# Problems in Binder Design: DNA-Binding Protein from Collinsella

Target, the DNA-binding protein from Collinsella: MCTQEHLDELRKAANEGRYSDIPNPLTAPEAAAIARRSRVTIARACQSGQLKASNTGTRWNVNRDSLLAYAGLI

Starting design, a 92-residue minibinder: SNEEELREVREALDDLDGLEGILNGGPLGFVADTLIDIARRMGLSEDDAIRLARAVENASSERELRRIKRELRAVTNRIRREVRRRLRALNQ

Folding the sequences together gives this model.
């Protein structure tokens, strides 16, 4: 589920250090909201291996802890 | 404001340029979803991107996926042209 309210809640949890409230894995929109980057930037990082991610066949499953480290939050 | 609109248009163009790299090996559902988002933000028709998102979900062969990929690249190029047209209008 990827409503703006959901994305805003994830970004807030990340900023407040409430990492247990952040699901694993993340969708690309969720990862983008937390990292404050565009979805395309997240996708490039997934492709290059800078972010740990797997392909569901059509979309990315982004590893939460990898995303938090990428964003400099851990 | 005109400054905020210019920023949004430039961001959309950067995203469209980045999608070219994703099209070469990335998940096509992500590409379609991103085109829907860009089209919505730019006030452009979402119909082709939505149709292709559905086609990705229903694809059952490599031949279908290659066709969908080609169509997604065409839609990306058309949206880029529309967004560039808007950029030129804002810069007058």
């Amino acid at each position: 589920m990827c409503t703006q309210e959901h994305l805003d809640e994830l970004r807030k949890a990340a900023n407040e250090g409430r990492y247990s409230d952040i699901p694993n894995p993340l969708t690309a929109p969720e990862a983008a909201a937390i990292a404050r980057r565009s979805r395309v930037t997240i996708a490039r990082a997934c492709q290059s291996g800078q972010l740990k991610a797997s392909n569901t066949g059509t979309r990315w499953n982004v590893n939460r802890d990898s995303l938090l480290a990428y964003a400099g939050l851990i | 404001s005109n400054e905020e609109e210019l920023r949004e248009v430039r961001e959309a163009l950067d995203d469209l340029d980045g999608l070219e790299g994703i099209l070469n090996g990335g998940p096509l559902g992500f590409v379609a979803d991103t085109l829907i988002d860009i089209a919505r933000r730019m006030g452009l028709s979402e119909d082709d991107a939505i149709r292709l998102a559905r086609a990705v979900e229903n694809a059952s062969s490599e031949r279908e996926l290659r066709r969908i990929k080609r169509e997604l690249r065409a839609v990306t190029n058309r949206i880029r042209r529309e967004v560039r047209r808007r950029l030129r209008a804002l810069n007058q």

Every structure and every binding outcome below is computed; plausible as they may be, none has been measured.

## Design 1: D37H

**Problem.** Is predicted binding to the target worse or better with D37H, in helix 2 of the binder?

**Solution.** Better, by prediction. In the starting design, binder Asp37 packs against target Arg39 and forms a salt bridge with it. His37 keeps the packing and replaces the salt bridge with a hydrogen bond. These contacts alone don't explain the gain. D37H is carried forward.

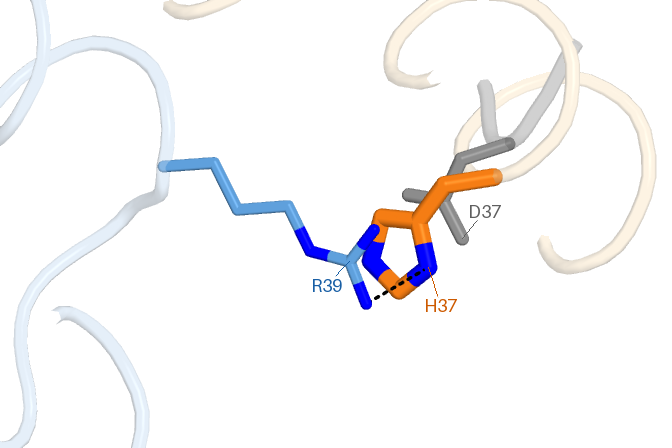
D37H in close-up beside target Arg39, with the old side chain gray, the new one orange and the target's residues blue. Each close-up shows one of several predicted models, with close polar atoms joined by dashes; the text counts only contacts that most of the models share.

## Design 2: V56F

**Problem.** True or false: the V56F variant, changed in helix 3, is predicted to bind the target less tightly than the running best does.

**Solution.** False; predicted binding is roughly equal. Phe56 packs on target Thr58, as Val56 did. Elsewhere, binder Asp33 and Glu57 lose their salt bridges with target Arg59, while the loop gains backbone hydrogen bonds from Gly25 to Asn55 and from Leu28 to Gly57, and Pro27 now packs on Gly57. Perhaps these changes offset one another. The running best stays as it was.

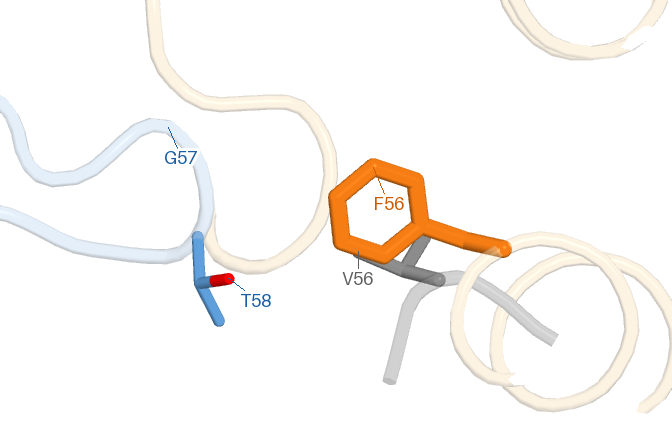
V56F in close-up, with target Gly57 and Thr58.

## Design 3: D15K

**Problem.** Following D15K, in helix 1, how does the binder compare with the running best in its predicted binding to the target?

**Solution.** It is predicted to bind far worse. Asp15 hydrogen-bonds to target Ser38 and packs on Val40; with Lys15, the model finds no dependable placement for the side chain. Lysine is longer and reverses the charge, which probably costs the Ser38 contact. Asp15 is kept.

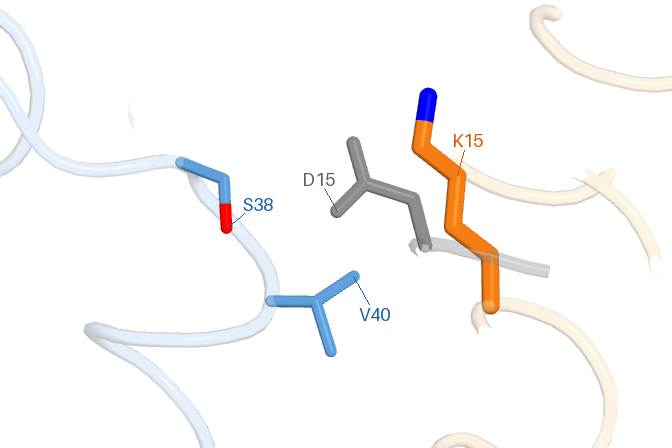
D15K in close-up, with target Ser38 and Val40.

## Design 4: L19P

**Problem.** Sort L19P, in helix 1, into one of three predicted bins: stronger binder, weaker binder, or no change.

**Solution.** Weaker binder, by a large predicted margin. Leu19 packs on target Val40, whereas Pro19 has no reliable modelled position. Proline offers less greasy surface than leucine, so it may cover Val40 poorly. The running best keeps Leu19.

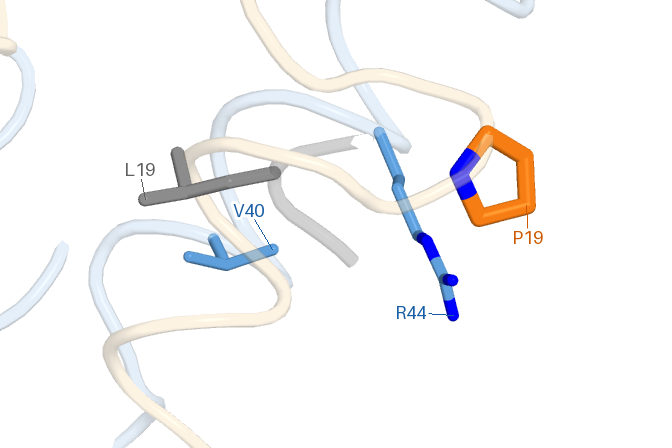
L19P in close-up, laid onto the earlier design's pose, with target Val40 and Arg44.

## Design 5: D33R

**Problem.** Is predicted binding to the target worse or better with D33R, in helix 2?

**Solution.** Worse, by prediction. Asp33 forms a salt bridge with target Arg59. Arg33 instead hydrogen-bonds to the backbone of Thr58, and binder Glu57 loses its own salt bridge with Arg59. A likely reason is charge: a positive side chain now sits near a positive target residue. Asp33 remains.

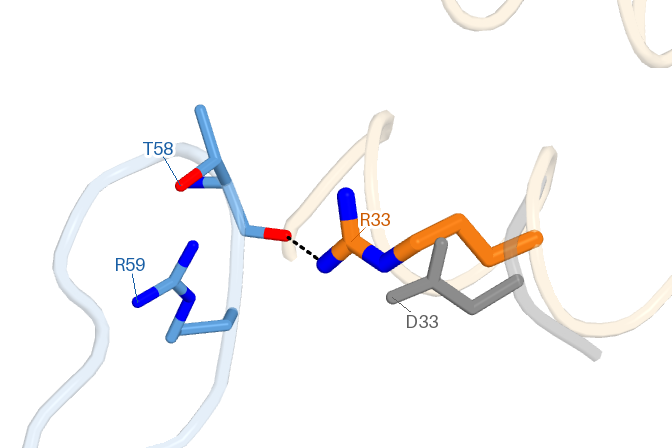
D33R in close-up, with target Thr58 and Arg59.

## Design 6: I22L

**Problem.** True or false: the I22L variant, changed in helix 1, is predicted to bind the target less tightly than the running best does.

**Solution.** True, it is predicted to bind less tightly. Ile22 packs on target Ala43, Arg44 and Gln47; Leu22 keeps the first two and loses Gln47. The two side chains are equally greasy and equal in size, so their different shapes may matter here. Ile22 stays.

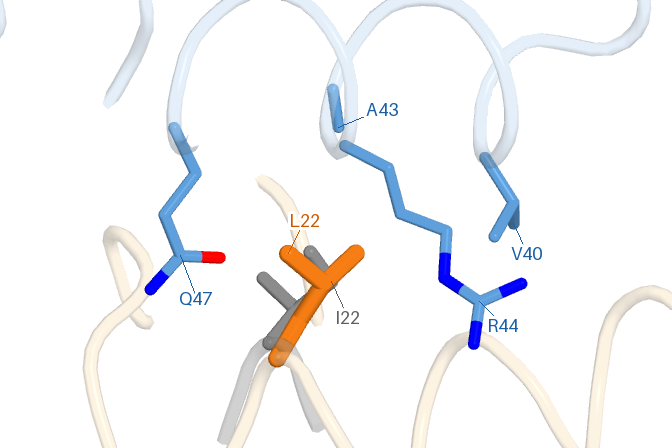
I22L in close-up, with target Val40, Ala43, Arg44 and Gln47.

## Design 7: F30V

**Problem.** Following F30V, in helix 2, how does the binder compare with the running best in its predicted binding to the target?

**Solution.** It is predicted to bind far worse. Phe30 packs on target Ala28, Arg39, Ala43 and Trp60, and its backbone pairs with that of Thr58. No trustworthy placement emerges for Val30. Valine is smaller and has no ring, so it probably cannot replace that broad packing. The running best still differs from the start only by D37H.

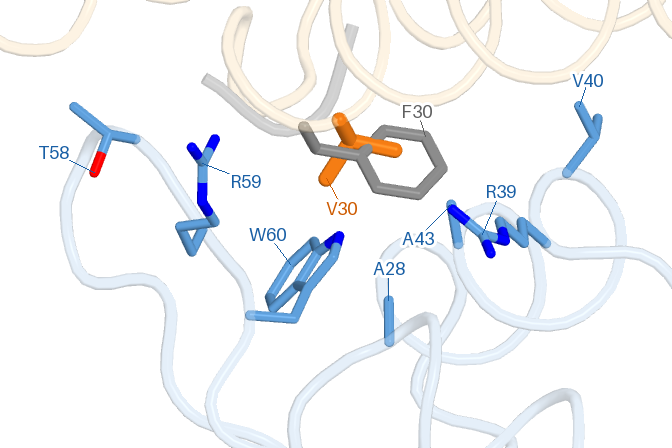
F30V in close-up, with target Ala28, Arg39, Val40, Ala43, Thr58, Arg59 and Trp60.

## Design 8: D33I

**Problem.** Sort D33I, in helix 2, into one of three predicted bins: stronger binder, weaker binder, or no change.

**Solution.** Weaker binder, and far weaker by prediction. Asp33's salt bridge with target Arg59 has no counterpart, since the model cannot place Ile33 with confidence. Isoleucine carries no charge to pair with arginine, which likely contributes. Asp33 is retained.

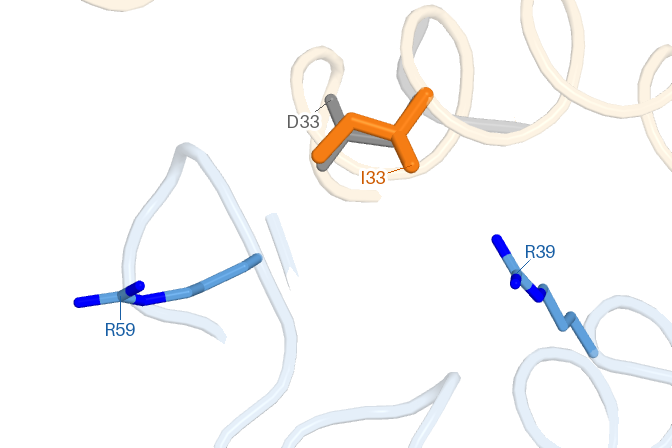
D33I in close-up, with target Arg39 and Arg59.

## Design 9: T34I/A53L

**Problem.** Is predicted binding to the target worse or better with T34I/A53L, which changes helix 2 and helix 3?

**Solution.** Far worse, by prediction. Thr34 only grazes target Arg39 and Val40, while Ile34 packs on Arg39. Position 53 has no lasting target contact before or after. Elsewhere, Asp15 loses its hydrogen bond to Ser38, and Glu57 its salt bridge with Arg59. Those losses may explain the drop, but the pair cannot show which substitution causes it. Neither is adopted.

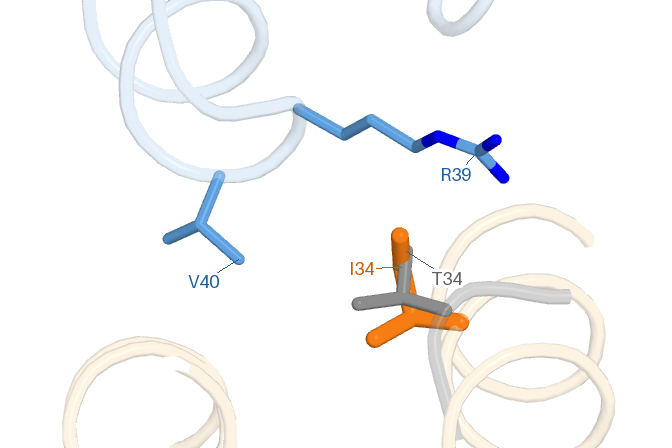
T34I in close-up, with target Arg39 and Val40.

## Design 10: E20P/F30D

**Problem.** True or false: the E20P/F30D variant, changed in helices 1 and 2, is predicted to bind the target less tightly than the running best does.

**Solution.** False; it is predicted to bind more tightly. Position 20 lacks a steady target contact either way. Asp30 gives up Phe30's packing on Ala28, Arg39, Ala43 and Trp60, but keeps the backbone pairing with Thr58, packs on Arg59 and hydrogen-bonds to the backbone of Trp60. Ile22 gains Val40 and loses Arg44. An acidic group plausibly suits the neighborhood of Arg59, though the two substitutions are not separated. The running best now carries D37H, E20P and F30D.

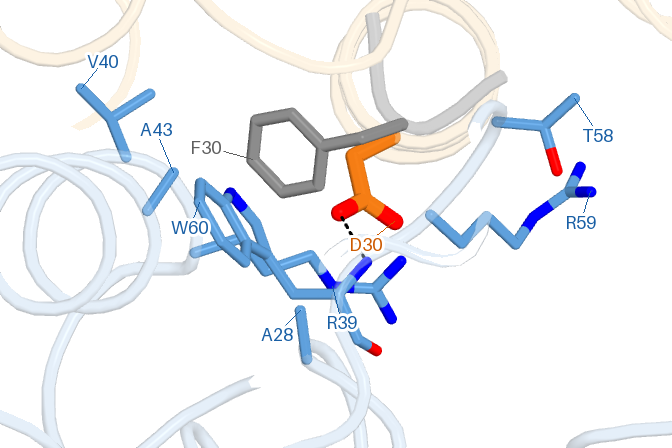
F30D in close-up, with target Ala28, Arg39, Val40, Ala43, Thr58, Arg59 and Trp60.

## Design 11: L19F

**Problem.** Following L19F, in helix 1, how does the binder compare with the running best in its predicted binding to the target?

**Solution.** It is predicted to bind far worse. Leu19 packs on target Val40; Phe19 is left without a credible modelled position. Phenylalanine is also greasy, so greasiness alone seems insufficient, and its bulkier ring may not fit. Leu19 stays.

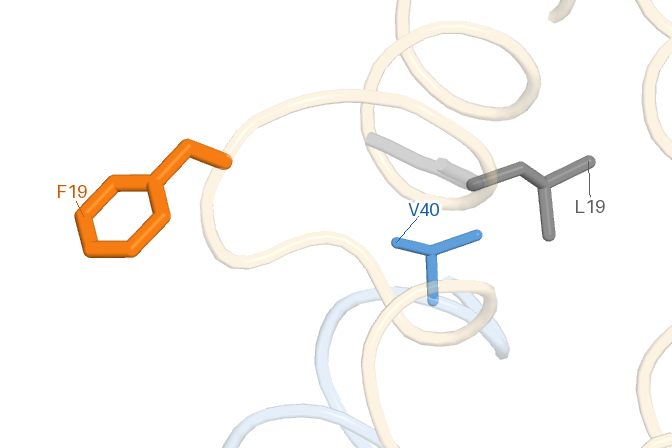
L19F in close-up, laid onto the earlier design's pose, with target Val40.

## Design 12: L19K/E57D

**Problem.** Sort L19K/E57D, in helices 1 and 3, into one of three predicted bins: stronger binder, weaker binder, or no change.

**Solution.** Weaker binder, by prediction. Leu19's packing on target Val40 disappears with Lys19, while Asp57 preserves Glu57's salt bridge with Arg59. The modelled binder also shifts: Asp15 loses Ser38, Ile22 loses Val40 and Ala43, and Asp33 gains a backbone hydrogen bond to Arg39. A charged lysine is probably a poor partner for greasy Val40, but the two effects remain entangled. Both original residues are kept.

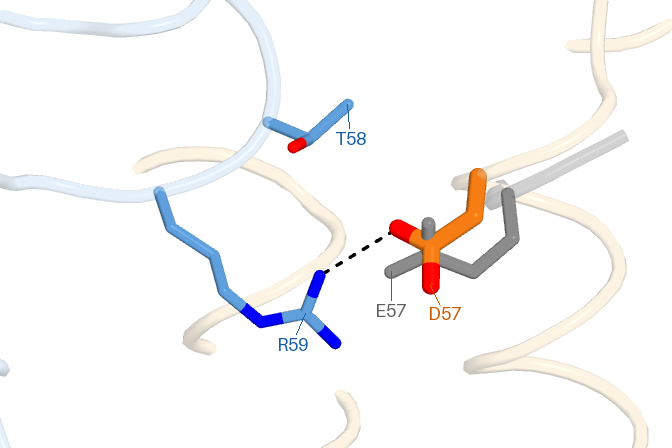
E57D in close-up, with target Thr58 and Arg59.

## Design 13: T34I

**Problem.** Is predicted binding to the target worse or better with T34I, in helix 2, this time without A53L?

**Solution.** Better, by prediction. Thr34's faint contact with target Arg39 and Val40 becomes real packing on both with Ile34, and the backbone of Gly21 gains a hydrogen bond to Gln47. Isoleucine's larger greasy surface likely suits Val40. Design 9 differs both in A53L and in its background, so the contrast has no single explanation. T34I joins D37H, E20P and F30D in the running best.

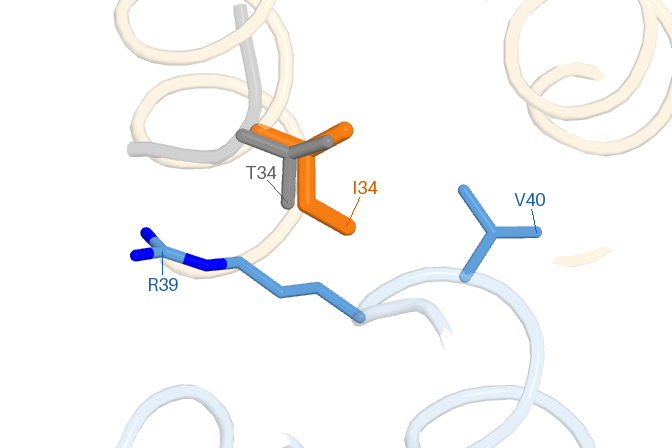
T34I in close-up, with target Arg39 and Val40.

## Design 14: D15Y/P27T

**Problem.** True or false: the D15Y/P27T variant, changed in helix 1 and a loop, is predicted to bind the target less tightly than the running best does.

**Solution.** True, it is predicted to bind far less tightly. Asp15 contacts target Ser38 and Val40, and Pro27 packs on Asn55, Thr58, Arg59 and Trp60. Neither replacement can be positioned reliably. Tyrosine lacks aspartate's charge and threonine is more polar than proline, but the blame cannot be divided. Asp15 and Pro27 remain.

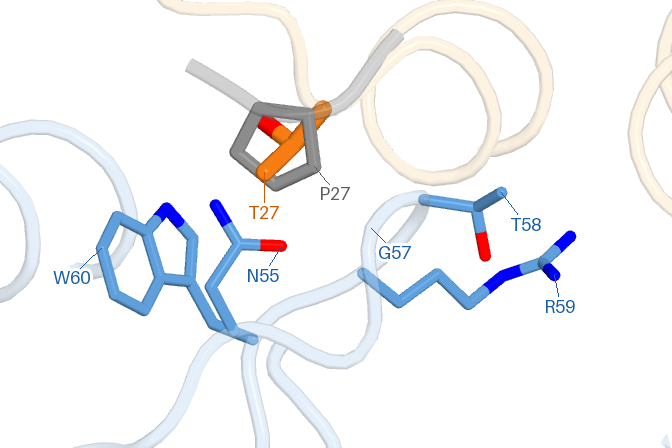
P27T in close-up, with target Asn55, Gly57, Thr58, Arg59 and Trp60.

## Design 15: I22Y

**Problem.** Following I22Y, in helix 1, how does the binder compare with the running best in its predicted binding to the target?

**Solution.** It is predicted to bind far worse. Ile22 packs on target Ala43 and Arg44; Tyr22 keeps only Ala43 and adds a hydrogen bond to Trp60. Gly18's backbone gains one to Arg44 and His37 one to Arg39, while Gly21 loses Gln47. New hydrogen bonds evidently don't rescue the prediction; tyrosine's bulk may be the problem. Ile22 is kept.

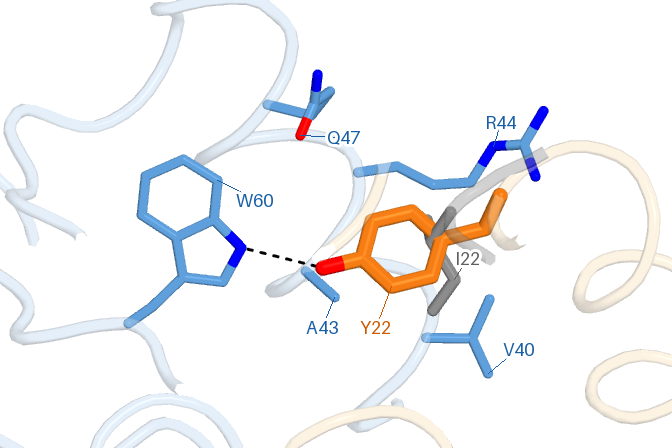
I22Y in close-up, with target Val40, Ala43, Arg44, Gln47 and Trp60.

## Design 16: D15E

**Problem.** Sort D15E, in helix 1, into one of three predicted bins: stronger binder, weaker binder, or no change.

**Solution.** Weaker binder, by prediction. Glu15 packs on target Ser38 and Val40, but Asp15's hydrogen bond to Ser38 is gone. The charge is unchanged, so glutamate's extra length is the likelier difficulty. Asp15 stays.

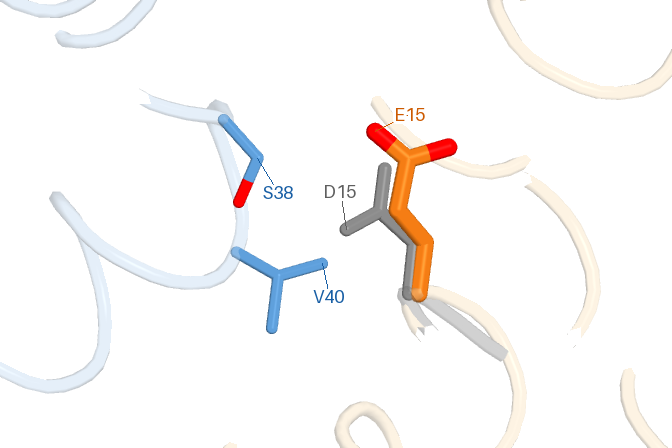
D15E in close-up, with target Ser38 and Val40.

## Design 17: L19R/I22V

**Problem.** Is predicted binding to the target worse or better with L19R/I22V, both in helix 1?

**Solution.** Far worse, by prediction. Arg19 loses Leu19's hold on target Val40, while Val22 still packs on Ala43 and Arg44, as Ile22 did. Asp15 trades its Ser38 hydrogen bond for packing on Arg44. Gly29's backbone gains a hydrogen bond to Arg59, and Asp30 a salt bridge with it. Placing a charge beside greasy Val40 probably hurts, though I22V may contribute. Neither is adopted.

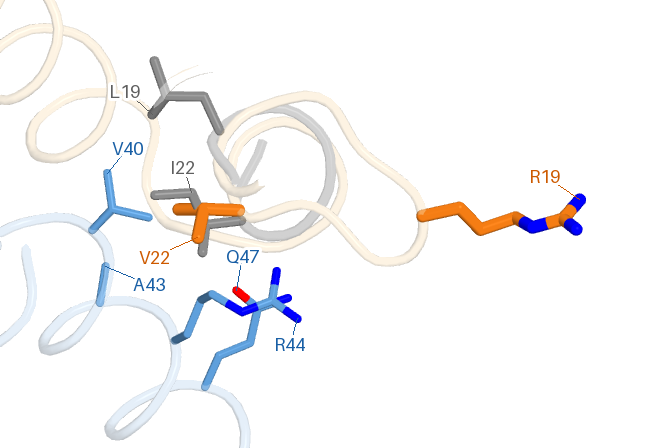
I22V and L19R in close-up, with target Val40, Ala43, Arg44 and Gln47.

## Design 18: I22D

**Problem.** True or false: the I22D variant, changed in helix 1, is predicted to bind the target less tightly than the running best does.

**Solution.** True, it is predicted to bind far less tightly. Ile22's packing on target Ala43 and Arg44 has no dependable replacement, as Asp22 cannot be placed with confidence. A small charged side chain is likely a poor substitute for a greasy one against Ala43. Ile22 remains.

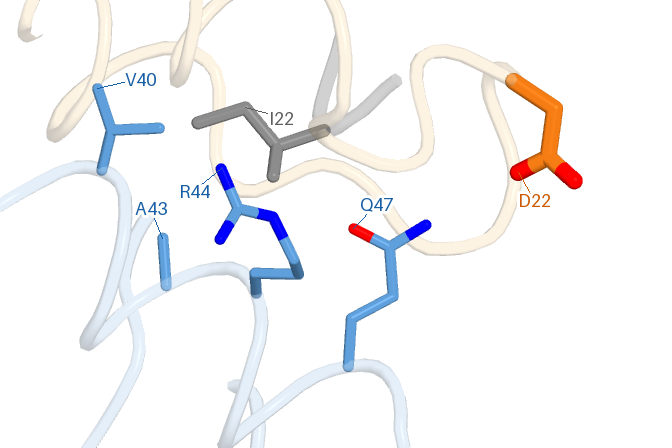
I22D in close-up, laid onto the earlier design's pose, with target Val40, Ala43, Arg44 and Gln47.

## Design 19: H37D

**Problem.** Following H37D, which restores the starting residue in helix 2, how does the binder compare with the running best in its predicted binding to the target?

**Solution.** It is predicted to bind far worse. His37 packs on target Arg39; Asp37 does too, and adds a salt bridge. The contacts would suggest a gain, so they don't explain the result, but it agrees in direction with Design 1. His37 is kept.

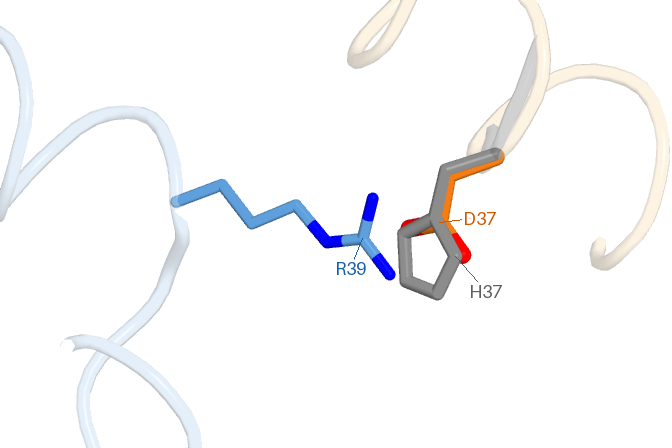
H37D in close-up, with target Arg39.

## The final design

The overall best is the Design 13 binder, carrying D37H, E20P, F30D and T34I. It is predicted to bind far better than the starting design.

Final design: SNEEELREVREALDDLDGLPGILNGGPLGDVADILIHIARRMGLSEDDAIRLARAVENASSERELRRIKRELRAVTNRIRREVRRRLRALNQ

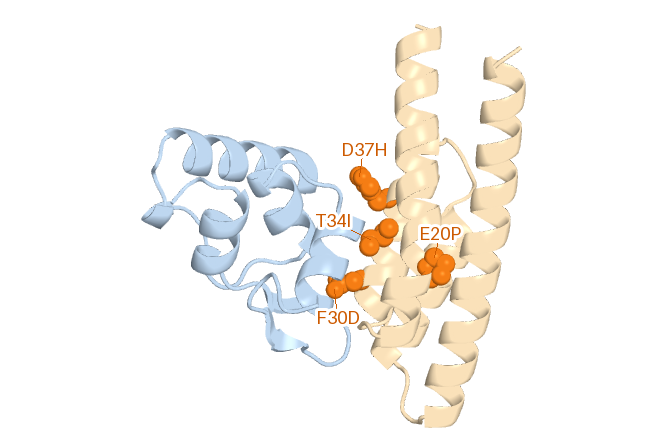
The whole final complex, with the target pale blue, the binder pale orange, and the side chains that differ from the start shown as orange spheres.

## What this target wants from a binder

The predictions favor a compact greasy patch on helix 1 and helix 2. Leucine at 19 covers target Val40, and all four replacements tried there do worse, two of them alongside other changes. Isoleucine at 22 sits against Ala43 and Arg44; leucine, tyrosine and aspartate each weaken the prediction, and valine fails in company with L19R. Isoleucine at 34 helps in the final background, but not earlier alongside A53L.

Around that patch, acidic side chains matter. Aspartate at 15 reaches Ser38, and even glutamate is predicted to be worse. Aspartate at 33 pairs with Arg59, where arginine or isoleucine loses out. Aspartate at 30 looks favorable beside Arg59 and Trp60, though it was tested only with E20P. Histidine is preferred over aspartate at 37, facing Arg39, for reasons the contacts leave open.

Proline at 27 covers Asn55, Thr58, Arg59 and Trp60 and seems worth keeping, though its one replacement came with D15Y. Position 56 tolerates valine or phenylalanine. Best avoided, on these predictions, are charges at 19, a charge or a bulky ring at 22, and the loss of negative charge at 33. An added salt bridge or hydrogen bond is no guarantee of a better prediction, as H37D and I22Y show.